# Shaping a minibinder for a PepSY-like domain

A tryptophan sits in a loop of the target, near a stretch of beta strands where greasy side chains mix with asparagines and threonines. The target is a beta-lactamase-inhibitor-like PepSY-like domain-containing protein from Bacteroidota, and the binder is a helical miniprotein of 66 residues. All structures and binding outcomes here are computed, and none has been tested at the bench.

Target sequence: MKKILSITLMMLAFAAGTSAQQLEKLFEKYMEDERFNYVYQKKPGMVERLNDAGSPDLWVFEKSNASLGRRMLTLNGGEKSLEESFTREVETALKADKYEQVSIVRNGKNRVETYEKITDQGIAKVNFIKNPGNIMVTLNLYAQKK

Starting binder: SRAKAEFLRIVLVNSYNMLEAGVDVNLPIYPGEGADEVARQLREAARSGDPDRFDEIARDYIRQVA

Folding the sequences together gives this model.
């Protein structure tokens, strides 16, 4: 029942592979917070699997990069003040880590922003889904093949 | 519209990955006739780890509404 020790070991292992780390520290801050849901995956996700099978244009993702893993964090049905503070924390971390915003897509009150950063290992890609009542941030890390 | 299709695609891909991992999320399915059934089928496909079925349902929905 030593969740604190387990969290510390996971944080140390994760931090060993990165250089600019404010967004990843944000994931660590909320990964055991019951108001959020957290997912870490090193296996191919939907887009990578469909792209291997010749997926349609709607699902196309850059096939030249090998996935190094993803972290996902969601806040569903949270208090408005928590949504606002979490949103500001994500925006602050993206700016501090020097991510470049590469698109904004709006659909009514819902909004998706995408960000990229060239890393020593390849490319970091972020989807920031800003839907009222359903906030999600996904960090995908890729090794860029040339 | 292409923007609406892109919005739905990004949200649905991330929703699949969450649902496959056992984490429930709200799906970007607009209210209307058949909406509850589309949402149910998407959750079932994702929770079963069936990206081809999820993709088929999602593409059909996007074509219908975008």
């Amino acid at each position: 029942m030593k969740k604190i020790l387990s969290i510390t070991l996971m944080m140390l292992a994760f931090a060993a592979g990165t250089s600019a780390q404010q967004l990843e520290k944000l994931f660590e801050k909320y990964m055991e917070d019951e108001r959020f849901n957290y997912v870490y995956q090193k296996k191919p996700g939907m887009v990578e699997r469909l792209n291997d099978a010749g997926s349609p244009d709607l699902w196309v993702f850059e096939k030249s990069n090998a996935s190094l893993g993803r972290r996902m964090l969601t806040l569903n049905g949270g208090e408005k003040s928590l949504e606002e503070s979490f949103t500001r924390e994500v925006e602050t971390a993206l700016k501090a880590d020097k991510y470049e915003q590469v698109s904004i897509v709006r659909n009514g009150k819902n909004r998706v922003e995408t960000y990229e950063k060239i890393t020593d290992q390849g490319i970091a890609k972020v989807n920031f889904i800003k839907n009222p009542g359903n906030i999600m941030v996904t960090l995908n890390l890729y090794a860029q093949k040339k | 519209s292409r923007a609406k299709a892109e919005f739905l695609r990004i949200v649905l891909v991330n929703s699949y990955n969450m649902l496959e991992a056992g984490v429930d999320v709200n799906l970007p399915i607009y209210p209307g006739e058949g909406a509850d059934e589309v949402a149910r089928q998407l959750r079932e496909a994702a929770r079963s780890g069936d990206p081809d079925r999820f993709d088929e349902i999602a593409r059909d929905y996007i074509r219908q509404v975008a």

At the start, the binder's helix 1 lies across the strands, and helices 1 and 3 both touch that tryptophan, target W59. Each trial makes one or more swaps in the best design so far, called the reference, and is judged against it.

Trial 1. F54I replaces a helix 3 phenylalanine that rests against target M46. Is binding better after the swap, or not? Result: Not. It is predicted to be worse. Isoleucine hardly reaches M46, and although binder P51 picks up contact with that methionine, binder V13 and N17 lose theirs. The shorter, branched side chain probably fills this space less well than the ring.

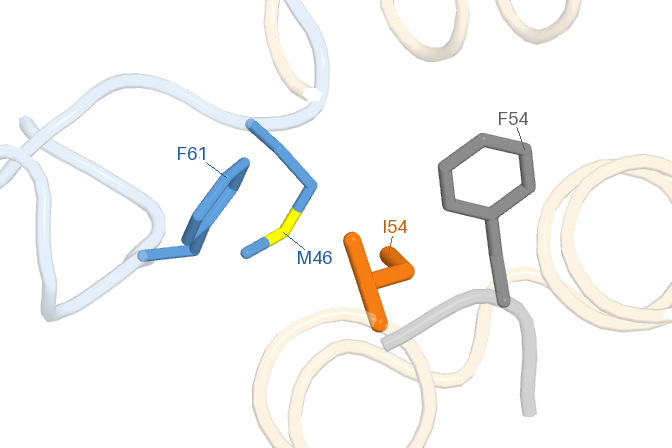
F54I beside target M46 and F61, with the old side chain in gray, the new one in orange and target residues in blue. The close-ups each come from a single predicted structure, whose polar contacts are dashed; the text goes by what most predictions agree on, which may be fewer bonds.

Trial 2. A21Q enlarges a helix 1 alanine that touches target V39. How does binding come out? Result: Impaired, according to the prediction. Glutamine still touches V39, but binder N14 loses its hydrogen bond to target N127, and binder L12 and A58 leave target W59. A small side chain may let the helix sit more snugly on the strands.

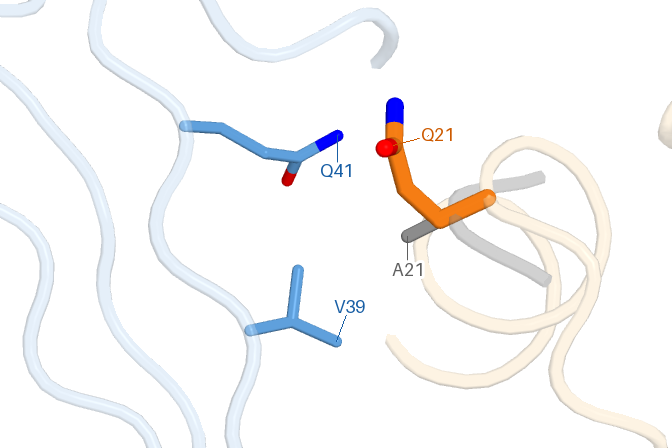
A21Q with target V39 and Q41.

Trial 3. V13E puts an acid in helix 1, where valine contacts target M46, V47 and W59. Does it weaken binding? Result: Yes, in the model it does. Glutamate trades W59 for target F61 and hydrogen-bonds to the backbone of target E48, but it also lies near that residue's negative charge. Repulsion may outweigh the new contacts.

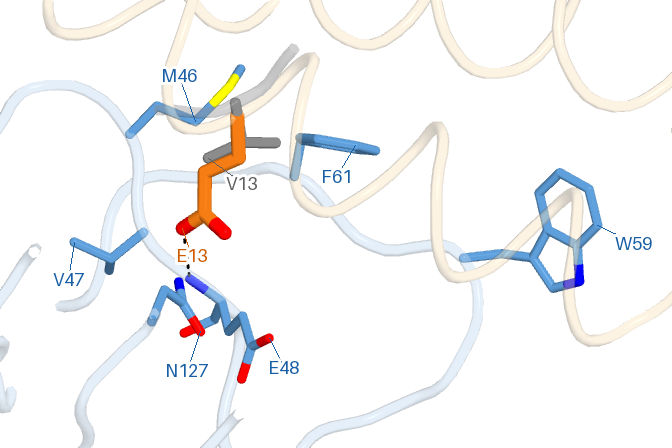
V13E among target M46, V47, E48, W59 and F61.

Trial 4. Y16M removes a helix 1 aromatic ring that leans on target M46. Should this variant bind worse than the reference? Result: Yes, it is expected to bind far worse. The new methionine still touches M46, but binder V13 loses target M46 and V47, a change that a new hydrogen bond from binder N17 to target R70 evidently does not offset. The rigid ring may support the surrounding packing in a way a flexible chain cannot.

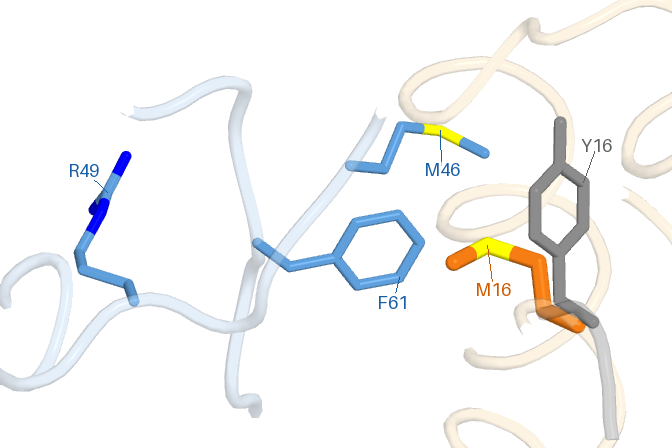
Y16M near target M46, R49 and F61.

Trial 5. R59F replaces a helix 3 arginine that lies against target W59. Is complex formation favored or disfavored? Result: Neither; the prediction is about the same, and the reference stays. Phenylalanine finds no lasting contact with the target, which suggests that the arginine's packing contributes little in this design.

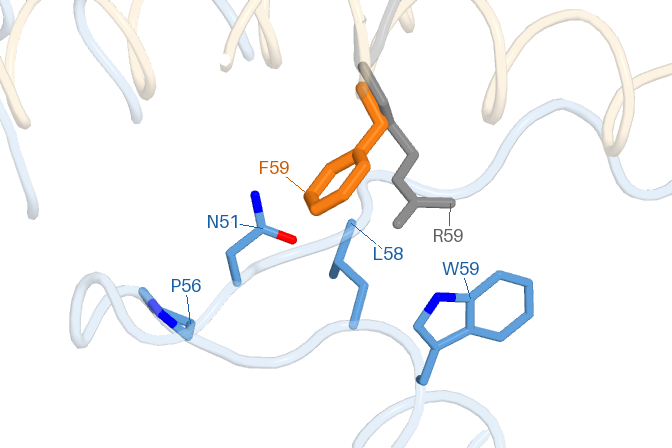
R59F with target N51, P56, L58 and W59.

Trial 6. I10V, V13K and N17F arrive together in helix 1. Binder I10 touches target V112 and N127, V13 touches target M46, V47 and W59, and N17 touches target M72 while hydrogen-bonding to the M46 backbone. Does this variant bind more tightly than the reference? Result: Yes, it is predicted to, and it becomes the new reference. V10 keeps the isoleucine's partners. K13 lies against W59, forms a salt bridge with target E62 and hydrogen-bonds to the backbone of target L58. F17 settles among target M46, W59, R70 and M72, while binder Y16 and P51 also gain contact with W59. Charge pairing and fuller packing around the tryptophan are plausible reasons, though this trial cannot divide the credit.

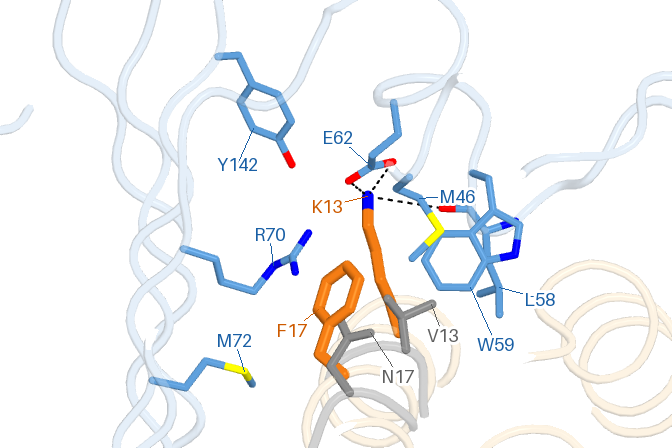
N17F and V13K among target M46, L58, W59, E62, R70 and M72.

Trial 7. K13V, F17Y and D55A also come as a set. Binder K13 contacts target L58, W59 and E62, F17 contacts target M46, W59, R70 and M72, and D55 in helix 3 meets the target loop from P56 to W59. Is binding better after these swaps, or not? Result: Not. It is predicted to be far worse. The model finds no reliable placement for the binder, so there are no new contacts to interpret, and no single swap can take the blame.

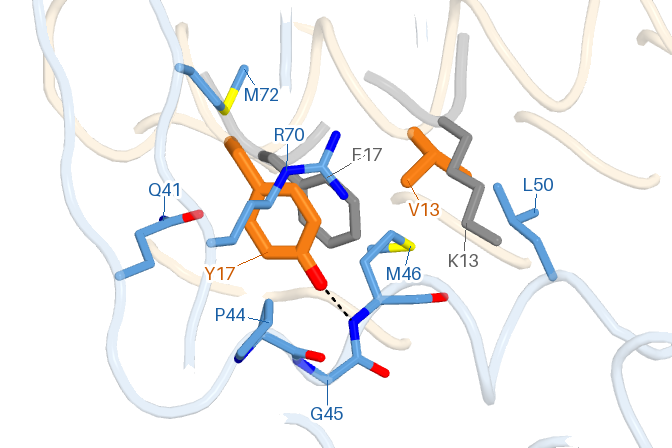
F17Y and K13V with target Q41, M46, L50, R70 and M72.

Trial 8. D55G changes only the aspartate, which touches target P56, L58 and W59 and hydrogen-bonds to the backbone of target D57 and L58. What is the binding outcome? Result: Greatly impaired in the model. Glycine only grazes L58, and the losses spread, including binder Y16's contact with W59. The aspartate probably holds the target loop in place, and glycine may also loosen helix 3.

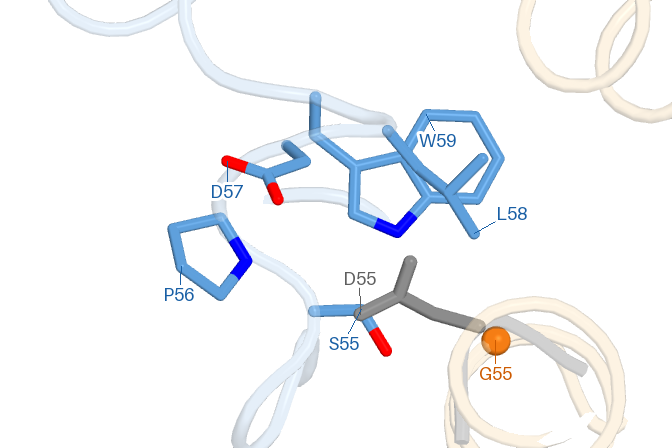
D55G beside the target loop from S55 to W59.

Trial 9. K13V, now on its own, restores the starting valine where lysine contacts target L58 and W59 and pairs with target E62. Does it weaken binding? Result: Yes, predicted binding falls sharply. Valine touches only target E48, and binder N26 loses its hydrogen bond to target N134. This isolates the lysine as an important part of the reference, probably because it is long enough to lie along the tryptophan and still bring a positive charge to E62.

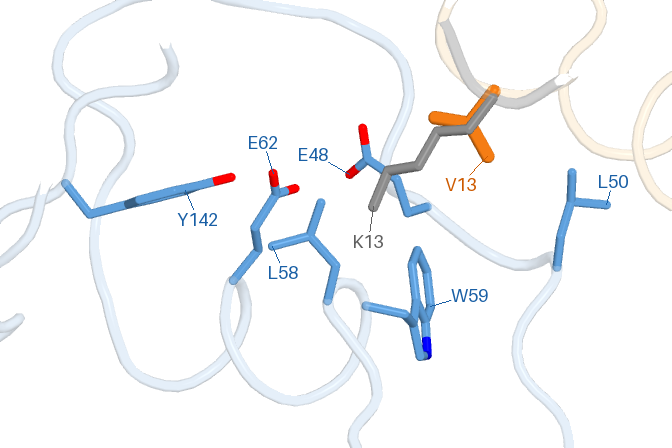
K13V with target E48, L58, W59 and E62.

Trial 10. R59K exchanges one positive side chain for another in helix 3, where the arginine now touches target D57. Should this variant bind worse than the reference? Result: No, it is expected to bind better, and the swap is carried forward. Lysine keeps the D57 contact and adds a hydrogen bond to the backbone of target S55. Elsewhere, the backbone of binder G49 gains a hydrogen bond to target R49, while binder K13 loses its bond to target L58. The shorter side chain may fit the edge of this loop better.

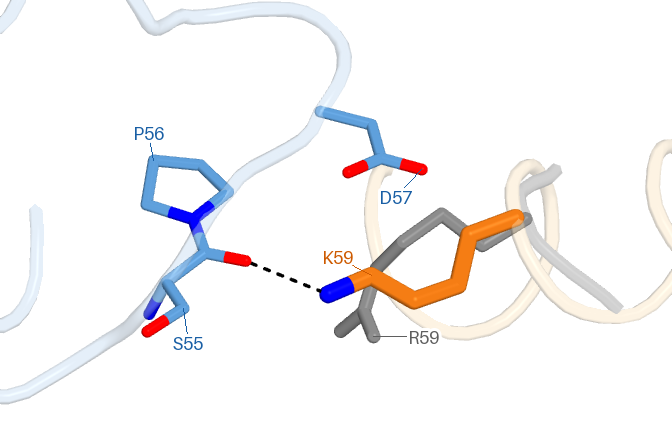
R59K beside target S55, P56 and D57.

Trial 11. N14L puts a nonpolar residue of similar size in place of a helix 1 asparagine, which hydrogen-bonds to target N127 and T138 and touches target I129 and M136. Does the swap favor or disfavor the complex? Result: It is strongly disfavored in the prediction. Leucine touches the same residues, but its side chain cannot form hydrogen bonds. The target's polar groups are probably left covered without a partner, a cost that greasy contact does not repay.

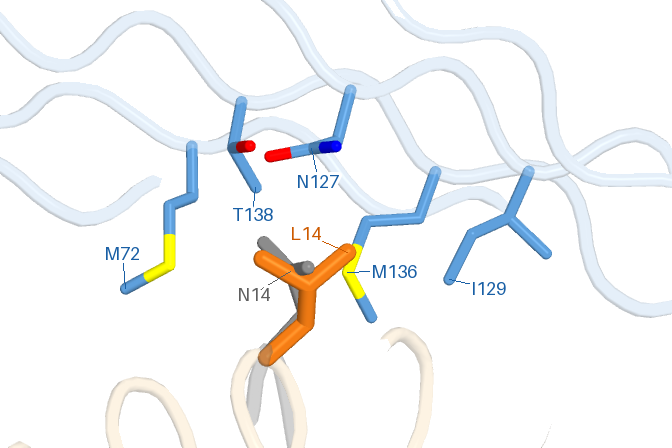
N14L among target N127, I129, M136 and T138.

Trial 12. D55T places a neutral polar residue where aspartate touches target P56 and W59 and bonds to the backbone of target D57 and L58. Does this variant bind more tightly? Result: No; modeled binding is much weaker. Threonine keeps only W59. Binder Y16 and F17 lose target M46, and binder E20 loses its salt bridge to target R49. As with glycine, the bonds to the loop disappear, suggesting that they depend on aspartate's shape and charge.

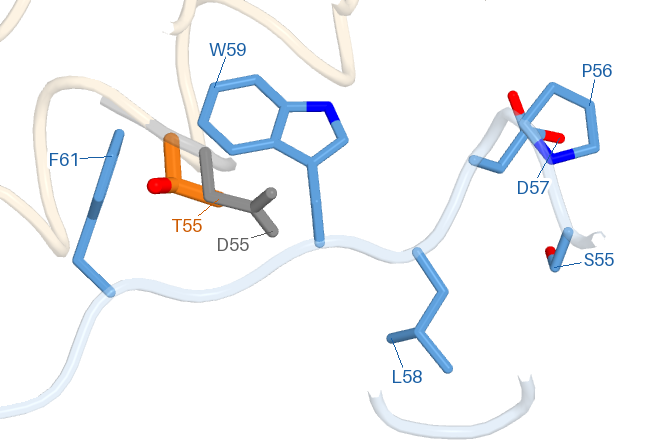
D55T with target P56, D57, L58 and W59.

Trial 13. E6D shortens a helix 1 acid that rests on target V105. Is binding better afterward, or not? Result: Not better; the prediction is essentially unchanged, so E6 stays. Aspartate still reaches V105, and binder R9 gains contact with target D57. This position appears to accept either length.

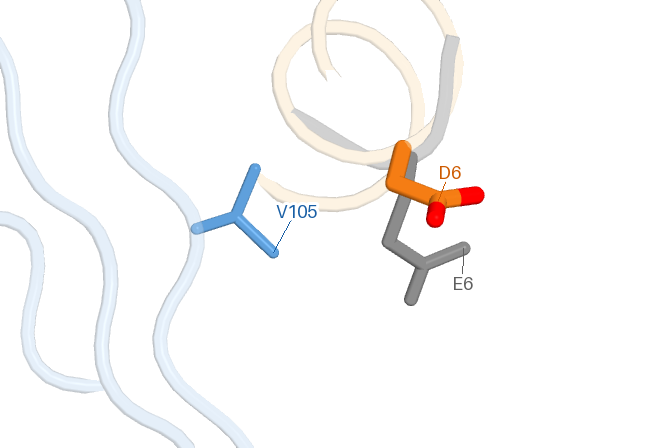
E6D next to target V105.

Trial 14. E20S replaces the helix 1 glutamate that forms a salt bridge with target R49. How does binding fare? Result: About the same in the model, and the reference stands. Serine makes no consistent contact with the target. The salt bridge seems to add little, perhaps because water satisfies these charges nearly as well as they satisfy each other.

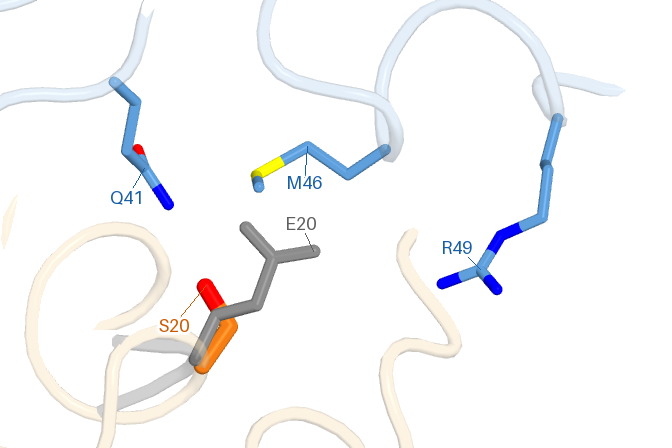
E20S near target Q41, M46 and R49.

Trial 15. F7Y adds a hydroxyl to a helix 1 ring that sits against target N107, N110 and V112. Does it weaken binding? Result: No, it is predicted to strengthen it, and Y7 joins the reference. Tyrosine keeps that packing and adds hydrogen bonds to target N110 and N131. With no contact changes elsewhere, the likely reason is that the hydroxyl suits this asparagine-rich patch.

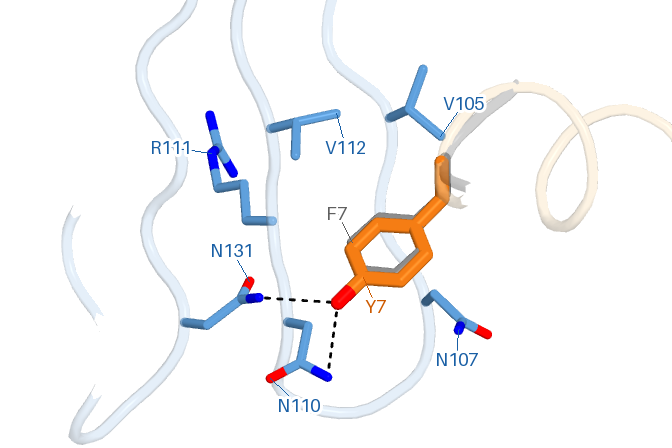
F7Y among target N107, N110, V112 and N131.

Trial 16. D52V replaces a helix 3 aspartate that touches target L50 and N51 and hydrogen-bonds to the N51 backbone. Should this variant bind worse than the reference? Result: No, it is expected to bind about as well, and D52 is retained. Valine gives up the hydrogen bond and nestles against target L50 and A53. Nonpolar contact may roughly make up for the polar one.

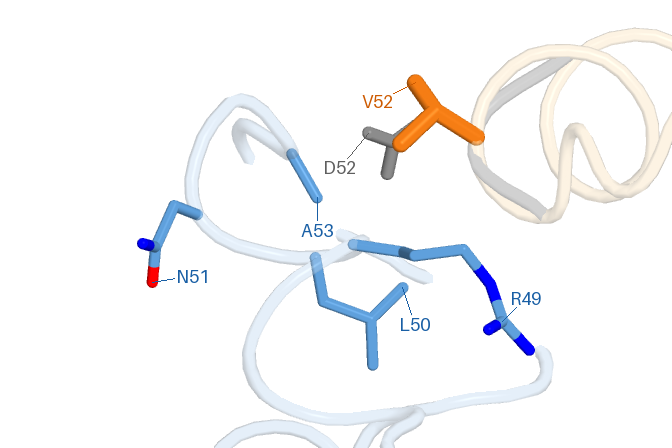
D52V beside target L50, N51 and A53.

Trial 17. Y16E puts an acid in place of the tyrosine that now contacts both target M46 and W59. Is complex formation favored or disfavored? Result: Heavily disfavored in the prediction. The binder's placement is too uncertain for contacts to explain the result. Since methionine also fares badly here, loss of the ring is a reasonable guess, possibly compounded by putting a charge beside nonpolar residues.

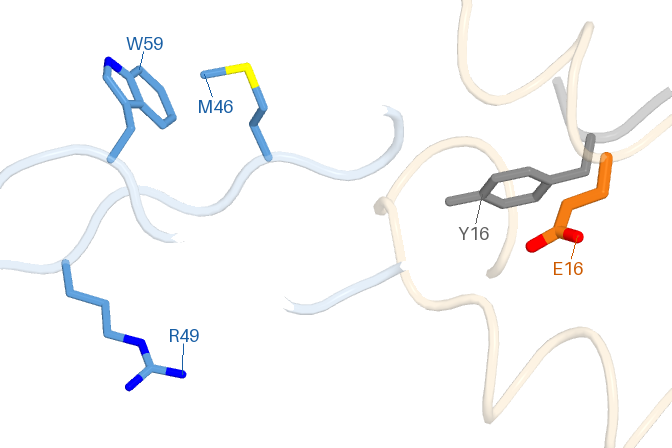
Y16E with target M46, R49 and W59.

The best design overall is the reference from trial 15, carrying F7Y, I10V, V13K, N17F and R59K. It is predicted to bind far better than the starting binder, and its interface is modeled with confidence.

Final binder: SRAKAEYLRVVLKNSYFMLEAGVDVNLPIYPGEGADEVARQLREAARSGDPDRFDEIAKDYIRQVA

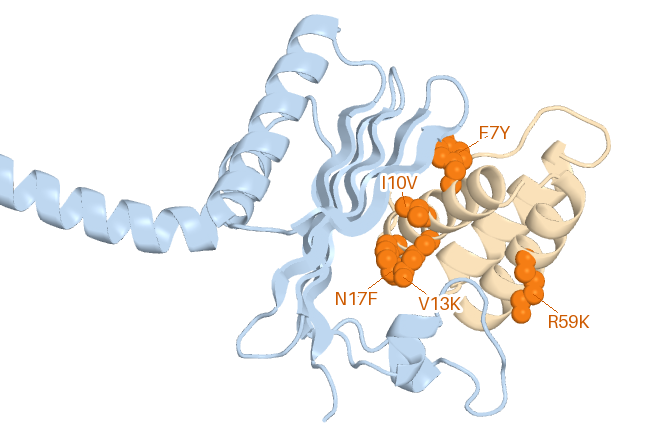
The whole final complex, with the target in pale blue, the binder in pale orange and side chains that differ from the start as orange spheres.

What does this target want from a binder? Around target W59 and M46, the predictions favor aromatic rings at binder positions 16 and 17, although F17 is never tested alone. They also favor a long, positive side chain at position 13, where lysine reaches target E62. Along the target loop from S55 to L58, they favor hydrogen bonds to the backbone, supplied by aspartate at binder position 55 and lysine at 59.

On the strands, the predictions favor packing combined with well-placed polar groups: asparagine at binder position 14 for target N127 and T138, and tyrosine at 7 for target N110 and N131. Binder positions 6, 20 and 52 tolerate the swaps tried, so a salt bridge or hydrogen bond in a model is not always one the design depends on.

The changes predicted to cost most are losing the ring at binder position 16, replacing K13 with valine, making position 14 nonpolar, and putting glycine or threonine at 55. In the starting design, the predictions also argue against an acid at 13, glutamine in place of the small alanine at 21, and isoleucine in place of the ring at 54.